# Substitutions in a minibinder against a DUF86 domain-containing protein

The target is a DUF86 domain-containing protein from Planctomycetota.

Target sequence: MADDVLMQKLVSIDRCVAQVHTFVAGDLDRLKDQLVQDAVVLNLQRACEQAIDAASRVVATRRLGIPSDSAEAFTILERAGLLSEPTAARMRAMVGFRNIVVHQYQSLNQAVLRAIVQDHLVDFAALCRELSAL

Starting minibinder: SENEDTDRWVEELREADLDEEGYKEALREAVRIFKEDAGGNKMIKEDIEAMGEIFYDPISAAFEIDFEPEERREVLLQVMRLLVQALFEILRRL

Backbone model:
């Protein structure tokens, strides 16, 4: 039987990604609008938080140890064969990237946000696919 | 210090007045140097590579967005600073 709490977290990630697509509406120039930008950033931050929570939950329910930081949850899953090497590396990078962006900026870098929306939302989908198959 | 090294490197990039390919080459060079510093640690090298891939796309985006020239330069220098800060954070895991 699937883990309902895990599935709720994966659904939340998918919903956050879908919201990003909704606010962008196929036009990355909409990121010039501050309201659109704020909504996208909020959903990306939520997606990252849920990804960390989902990974950490699998580590705990499978009794694989205790992560020392957010990125280590993905490392533990990779070493246990529960998450593929590419997905784990991309998620560790995304978490590290989010930490830097959240703590180092007074205002959001528009080029960074555009690139994430354009090319890196698929990393969340890959995580959801792999964790749902456990 | 890591901050002093980062500030110096960013100022070198500012003075170089790079075009799009110049920033991409600077990124590739930073990734190469940090991978060498990772030594034999395969996971750290993979994380460095993945971070570089994430920061490659913002460089392209900065040239696609309708920025004024001076604004674009500041956006790009910020991207490069964030890259190196993220790479140092990865190396701290050694």
């Amino acid at each position: 039987m699937a883990d309902d709490v895990l599935m709720q977290k994966l659904v939340s990630i998918d919903r956050c990604v879908a919201q990003v697509h909704t606010f962008v509406a196929g036009d990355l120039d909409r990121l010039k609008d501050q309201l659109v930008q704020d909504a996208v950033v909020l959903n990306l931050q939520r997606a990252c938080e849920q990804a960390i929570d989902a990974a950490s939950r699998v580590v705990a329910t499978r009794r694989l140890g205790i992560p020392s930081d957010s990125a280590e949850a993905f490392t533990i899953l990779e070493r246990a064969g529960l998450l593929s090497e590419p997905t784990a590396a991309r998620m560790r990078a995304m978490v590290g990237f989010r930490n830097i962006v959240v703590h180092q900026y007074q205002s959001l870098n528009q080029a960074v946000l555009r690139a994430i929306v354009q090319d890196h939302l698929v990393d969340f989908a890959a995580l959801c696919r792999e964790l749902s198959a456990l | 210090s890591e901050n002093e090294d980062t500030d110096r490197w960013v100022e070198e990039l500012r003075e170089a007045d790079l075009d799009e390919e110049g920033y991409k080459e600077a990124l590739r060079e930073a990734v190469r140097i940090f991978k060498e510093d990772a030594g034999g640690n395969k996971m750290i090298k993979e994380d460095i590579e993945a971070m570089g891939e994430i920061f490659y796309d913002p460089i392209s985006a900065a040239f696609e967005i309708d920025f004024e020239p001076e604004e674009r330069r500041e956006v790009l220098l910020q991207v490069m600073r964030l890259l190196v800060q993220a790479l140092f954070e990865i190396l701290r895991r050694l």

All structures here were computed, and every statement about binding rests on prediction rather than measurement.

## Alanine 62 to tryptophan

The binder's Ala62, in helix 3, only grazed the target's Ala111. With tryptophan there, the variant was a poorer predicted binder than the starting design, which served as the reference. It could not be placed reliably, perhaps because the large ring lacked room.

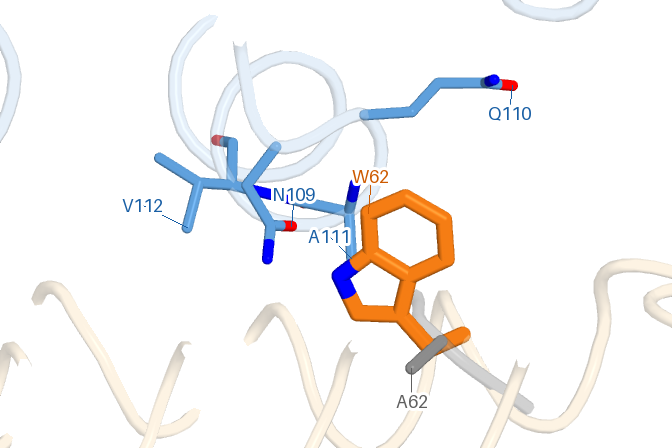
Alanine 62 to tryptophan, overlaid on the reference pose near Gln110 and Ala111, with the old side chain gray, the new one orange and target residues blue. Here and below, any dashes link polar atoms that lie close in one sampled model; some don't hold up in repeat predictions, and the text doesn't count them.

## Phenylalanine 67 to glycine

Phe67, in the loop after helix 3, brushed the target's Gln110. Glycine left predicted binding about the same. It made no lasting contact, suggesting that the phenyl ring had contributed little.

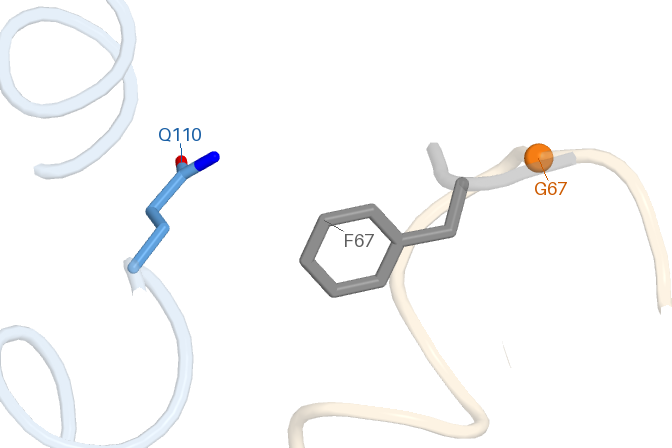
Phenylalanine 67 to glycine, beside target Gln110.

## Isoleucine 54 to lysine

Ile54, in helix 3, rested against the target's Ala93 and Phe97. Lysine made a far poorer predicted binder, with no dependable pose. Burying a charge against this nonpolar patch was probably costly.

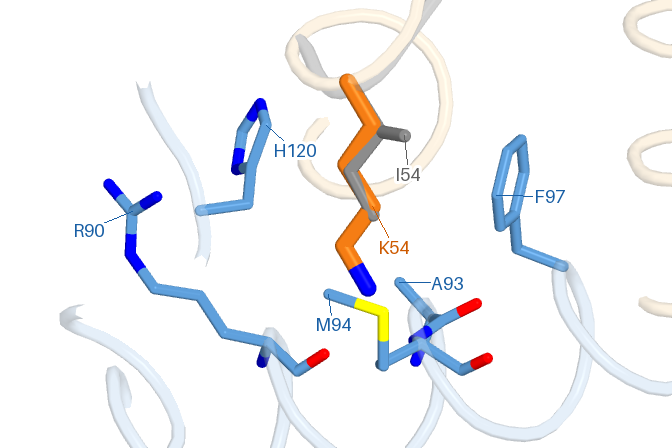
Isoleucine 54 to lysine, overlaid on the reference pose near target Ala93 and Phe97.

## Glutamine 85 to methionine

The binder's Gln85, in helix 4, lightly touched the target's Ile100 and Gln104. The methionine variant was neither a better nor a poorer predicted binder. Its side chain found no consistent partner, so this position seemed peripheral.

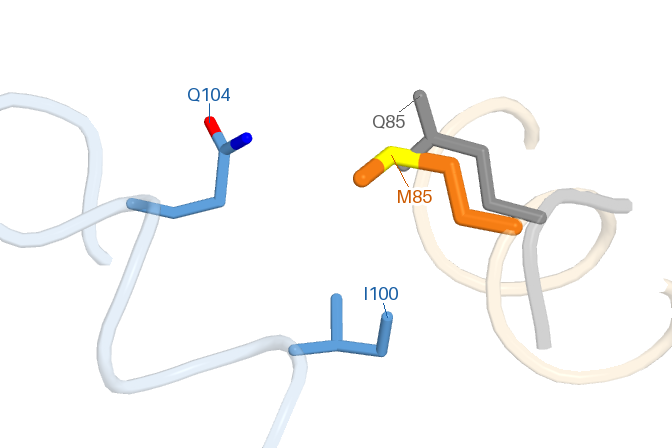
Glutamine 85 to methionine, with target Ile100 and Gln104.

## Methionine 43 to arginine

Met43, in helix 3, lay against the target's Thr75 and Arg92. Predicted binding hardly changed with arginine. It kept both contacts, which may have offset bringing a positive charge near the target's Arg79 and Arg92.

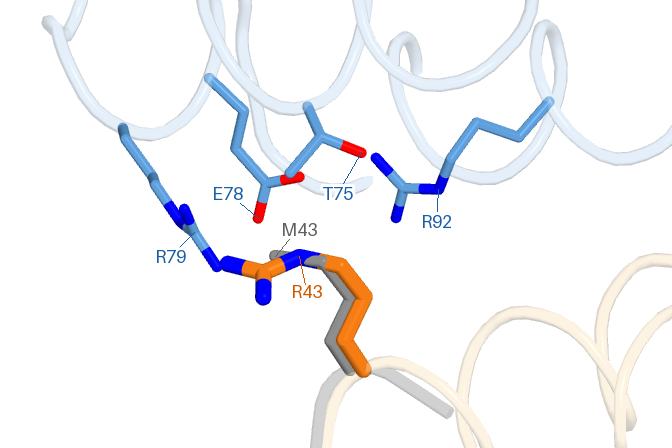
Methionine 43 to arginine, among target Thr75, Arg79 and Arg92.

## Isoleucine 65 to tyrosine

Ile65, just past helix 3, packed against the target's Gln110, Ala111 and Arg114. Tyrosine gave a poorer predicted binder whose placement was uncertain. A long, flat ring may not fit where the compact, branched side chain did.

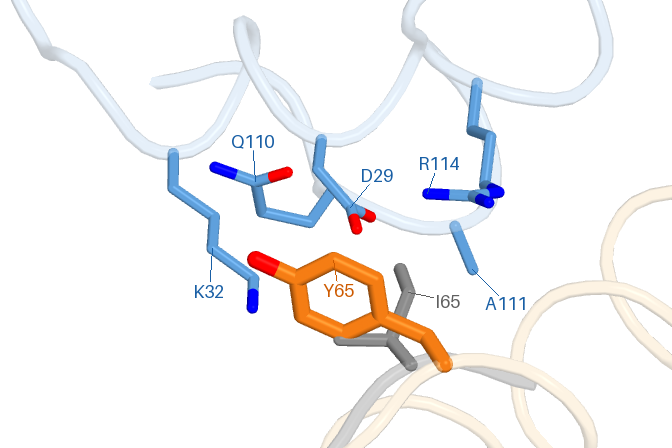
Isoleucine 65 to tyrosine, near target Gln110, Ala111 and Arg114.

## Alanine 61 to histidine

Ala61, in helix 3, contacted the target's Ala111 and Arg114. Histidine yielded a comparable predicted binder. It added packing on the target's Ala115 and a hydrogen bond to Gln118, but the binder's Asp57 lost its packing on Asp119 and its hydrogen bond to His120. These changes may have cancelled out.

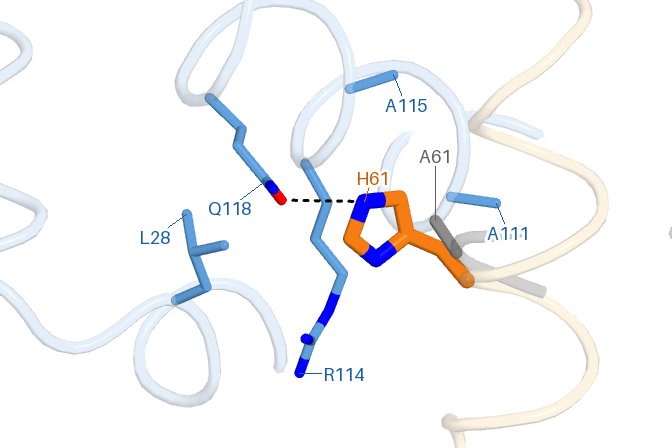
Alanine 61 to histidine, with target Ala111, Arg114, Ala115 and Gln118.

## Isoleucine 65 to aspartate

Aspartate replaced the isoleucine lying against the target's Gln110, Ala111 and Arg114. The result was a poorer predicted binder without a reliable pose. Although aspartate could in principle pair with Arg114, this and the tyrosine result suggested that well-fitted nonpolar packing mattered more.

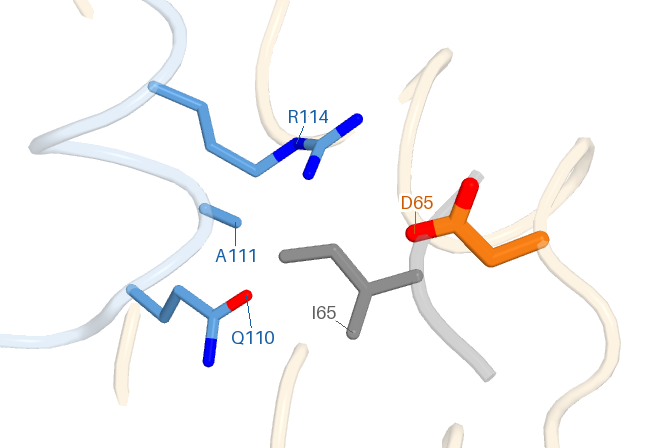
Isoleucine 65 to aspartate, near target Gln110, Ala111 and Arg114.

## Isoleucine 54 to glutamine

Glutamine took the place of Ile54 against the target's Ala93 and Phe97. This variant was a much poorer predicted binder, and no convincing complex emerged. Glutamine is neutral, so charge alone was unlikely to explain this position's sensitivity.

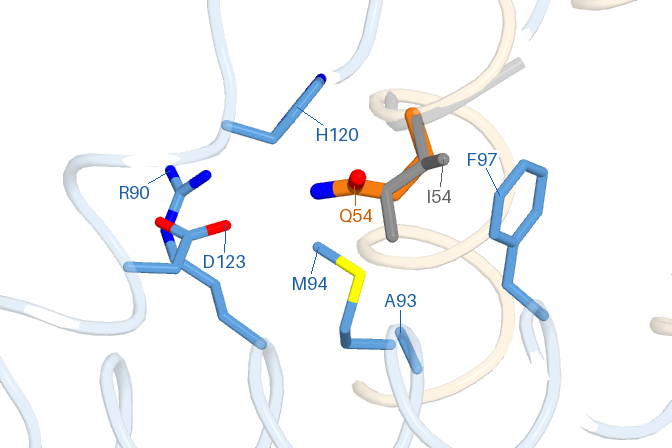
Isoleucine 54 to glutamine, overlaid on the reference pose near target Ala93 and Phe97.

## Isoleucine 54 to asparagine

Asparagine, closer to isoleucine in size, was tried at the same contact with the target's Ala93 and Phe97. It too made a far poorer predicted binder with an unresolved pose. Long or short, polar side chains seemed unable to replace the hydrophobic packing.

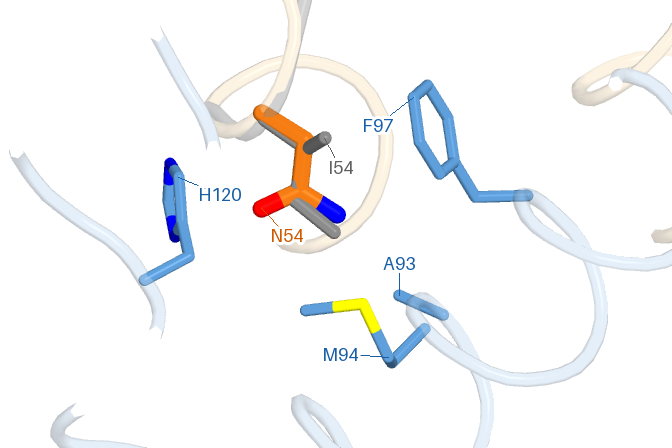
Asparagine replacing isoleucine 54, overlaid on the reference pose near target Ala93 and Phe97.

## Aspartate 47 to tyrosine

Asp47, in helix 3, packed against the target's Arg92 and formed a salt bridge with it. With tyrosine, the design was a much poorer predicted binder and could not be positioned confidently. The lost charge pair, the added bulk or both could have been responsible.

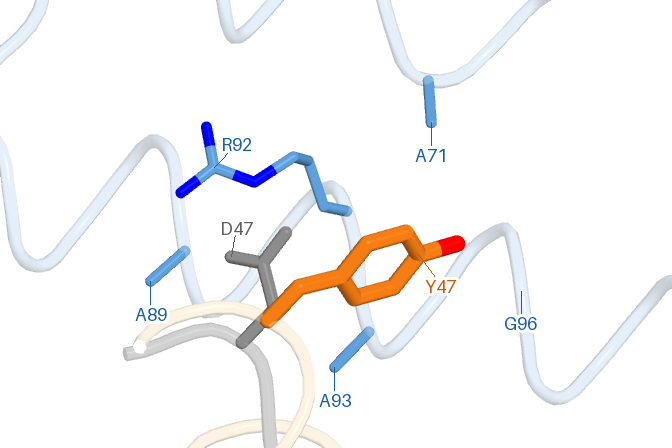
Aspartate 47 to tyrosine, near target Ala89, Arg92 and Ala93.

## Phenylalanine 67 to tyrosine

Tyrosine added a hydroxyl to Phe67, which had only skimmed the target's Gln110. The variant was a far better predicted binder and became the reference. Tyr67 hydrogen-bonded to the backbone of the target's Ala111, while the binder's Met43 gained contact with Arg79. The hydroxyl probably gave an otherwise dispensable ring an anchor.

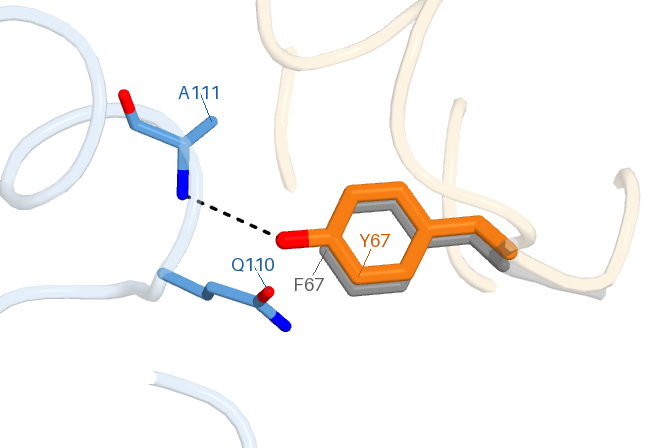
Phenylalanine 67 to tyrosine, beside target Gln110 and Ala111.

## Alanine 62 to methionine

Ala62 still made only marginal contact with the target's Ala111. Methionine produced a poorer predicted binder than the new reference. It packed on Ala111, but the binder's Met51 lost the target's Phe97. As with tryptophan, extra bulk here may have disturbed the seating of helix 3.

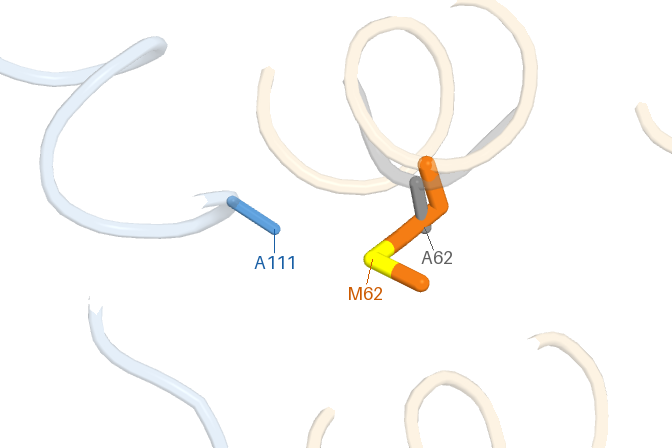
Alanine 62 to methionine, beside target Ala111.

## Tyrosine 67 to glutamine

Tyr67 held its hydrogen bond to the backbone of the target's Ala111. The glutamine variant was a poorer predicted binder. Gln67 made no persistent contact, and the salt bridge from the binder's Glu64 to the target's Arg114 disappeared. Glutamine can form hydrogen bonds, but probably lacked tyrosine's reach and rigidity.

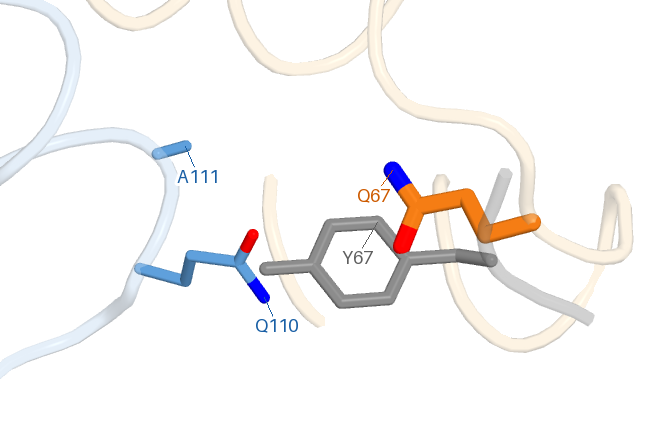
Tyrosine 67 to glutamine, near target Gln110 and Ala111.

## Valine 75 to asparagine

The binder's Val75, in helix 4, made glancing contact with the target's Asn109 and Ala111. Asparagine left the design a poorer predicted binder. It packed on and hydrogen-bonded to Asn109, yet the binder's Met51 and Ile54 both lost the target's Phe97, and Met43 lost Arg79. The local polar gain apparently did not repay the packing lost elsewhere.

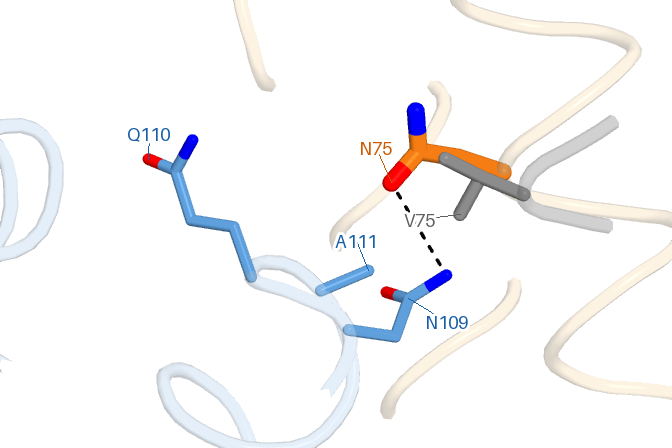
Valine 75 to asparagine, with target Asn109, Gln110 and Ala111.

## Glutamate 46 to leucine

Glu46, in helix 3, sat near two other negative charges, the target's Glu78 and Glu85. Leucine made a much better predicted binder, and this variant, retaining Tyr67, became the reference. Leu46 packed against Glu85, and relief of repulsion was the likely benefit. Farther away, the binder's Tyr67 and Glu71 gained hydrogen bonds to the target's Ser107, which may also have helped.

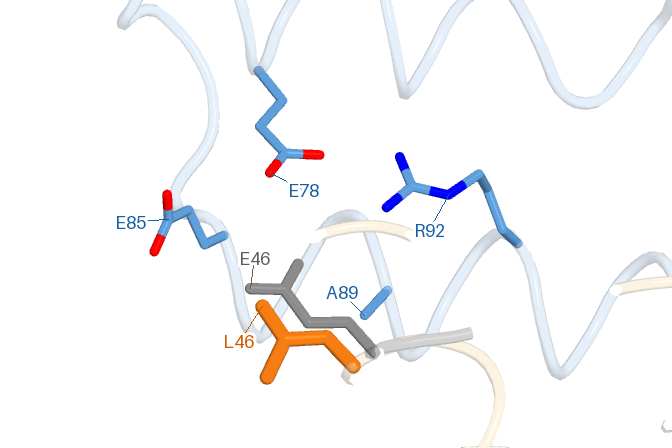
Glutamate 46 to leucine, near target Glu78 and Glu85.

## Phenylalanine 55 to methionine

Phe55, in helix 3, packed against the target's Phe97 and Val101. A poorer predicted binder resulted from methionine. It kept Phe97 but not Val101, and the binder's Tyr67 lost hold of the target's Ser107. The broad ring probably covered this hydrophobic surface better than a flexible chain.

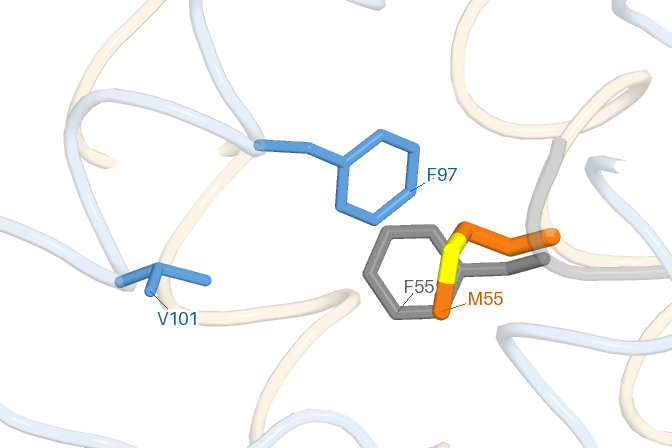
Phenylalanine 55 to methionine, with target Phe97 and Val101.

## Methionine 43 to arginine, in the current reference

Met43 now touched the target's Thr75, Arg79 and Arg92. Arginine again gave a similar predicted binder and was not kept. It preserved packing on Thr75 and Arg92 but placed its charge near Arg79. The binder's Lys42 lost its salt bridge to the target's Glu85 while helix 4 gained contacts, perhaps an even trade.

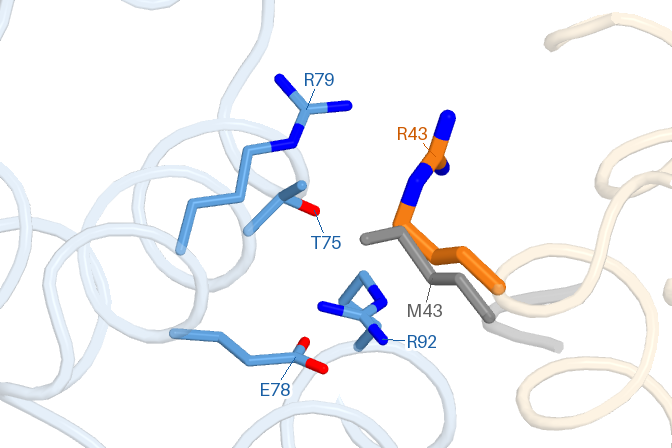
Methionine 43 to arginine, among target Thr75, Glu78, Arg79 and Arg92.

## Proline 58 to isoleucine

Pro58, within helix 3, rested on the target's Val112 and Ala115. The isoleucine variant was a far better predicted binder and was carried forward. Ile58 kept both contacts and also reached the target's Phe97 and Ala111, while the binder's Glu53 gained a salt bridge to Arg90. Fuller hydrophobic packing probably helped, and removing proline may have steadied the helix.

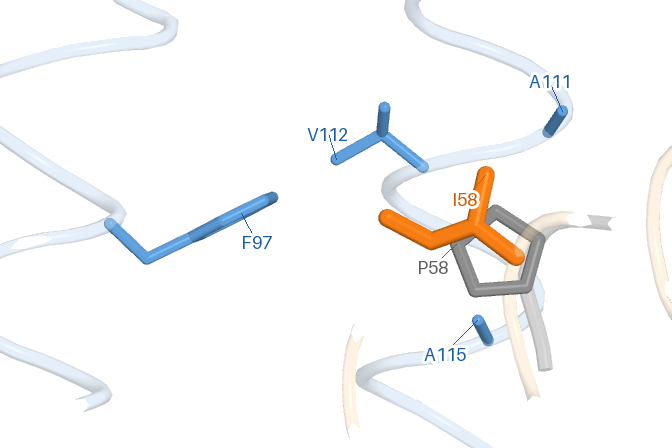
Proline 58 to isoleucine, with target Phe97, Ala111, Val112 and Ala115.

## The resulting design

The best design combined phenylalanine 67 to tyrosine, glutamate 46 to leucine and proline 58 to isoleucine. It was a far better predicted binder than the starting design, with a confidently modelled interface.

Final minibinder: SENEDTDRWVEELREADLDEEGYKEALREAVRIFKEDAGGNKMIKLDIEAMGEIFYDIISAAFEIDYEPEERREVLLQVMRLLVQALFEILRRL

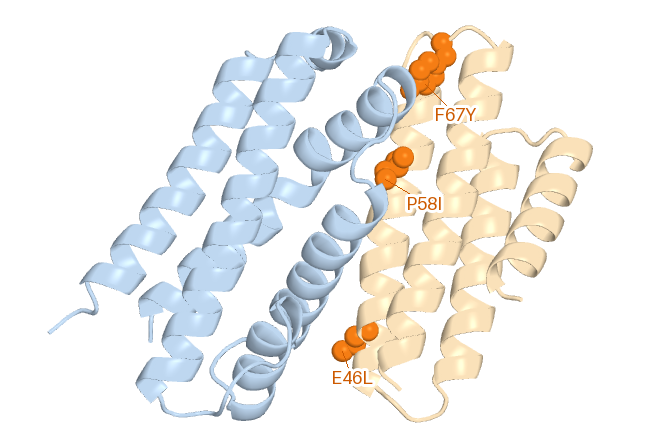
The final complex, with the target pale blue, the binder pale orange and the substituted side chains as orange spheres.

## What this target wants from a binder

The predictions favored a hydrophobic stripe along the binder's helix 3, with Met51, Ile54, Phe55 and Ile58 gathered around the target's Phe97. Ile54 was especially sensitive, tolerating none of the polar replacements tried. Phenylalanine was preferred to methionine at 55, and isoleucine to proline at 58.

Near one end of the stripe, the models favored the binder's Asp47 paired with the target's Arg92, and nonpolar Leu46 beside the acidic Glu78 and Glu85. At the other, they favored a small residue at binder position 62, a branched hydrophobe at 65 and tyrosine at 67, whose hydrogen bond went to the target's Ser107 backbone in the final model. Binder positions 43, 61 and 85 tolerated the substitutions tried.

The predictions argued against polar groups in the hydrophobic center, bulk at 62, a negative charge at 46, and new hydrogen bonds that came at the expense of packing on the target's Phe97.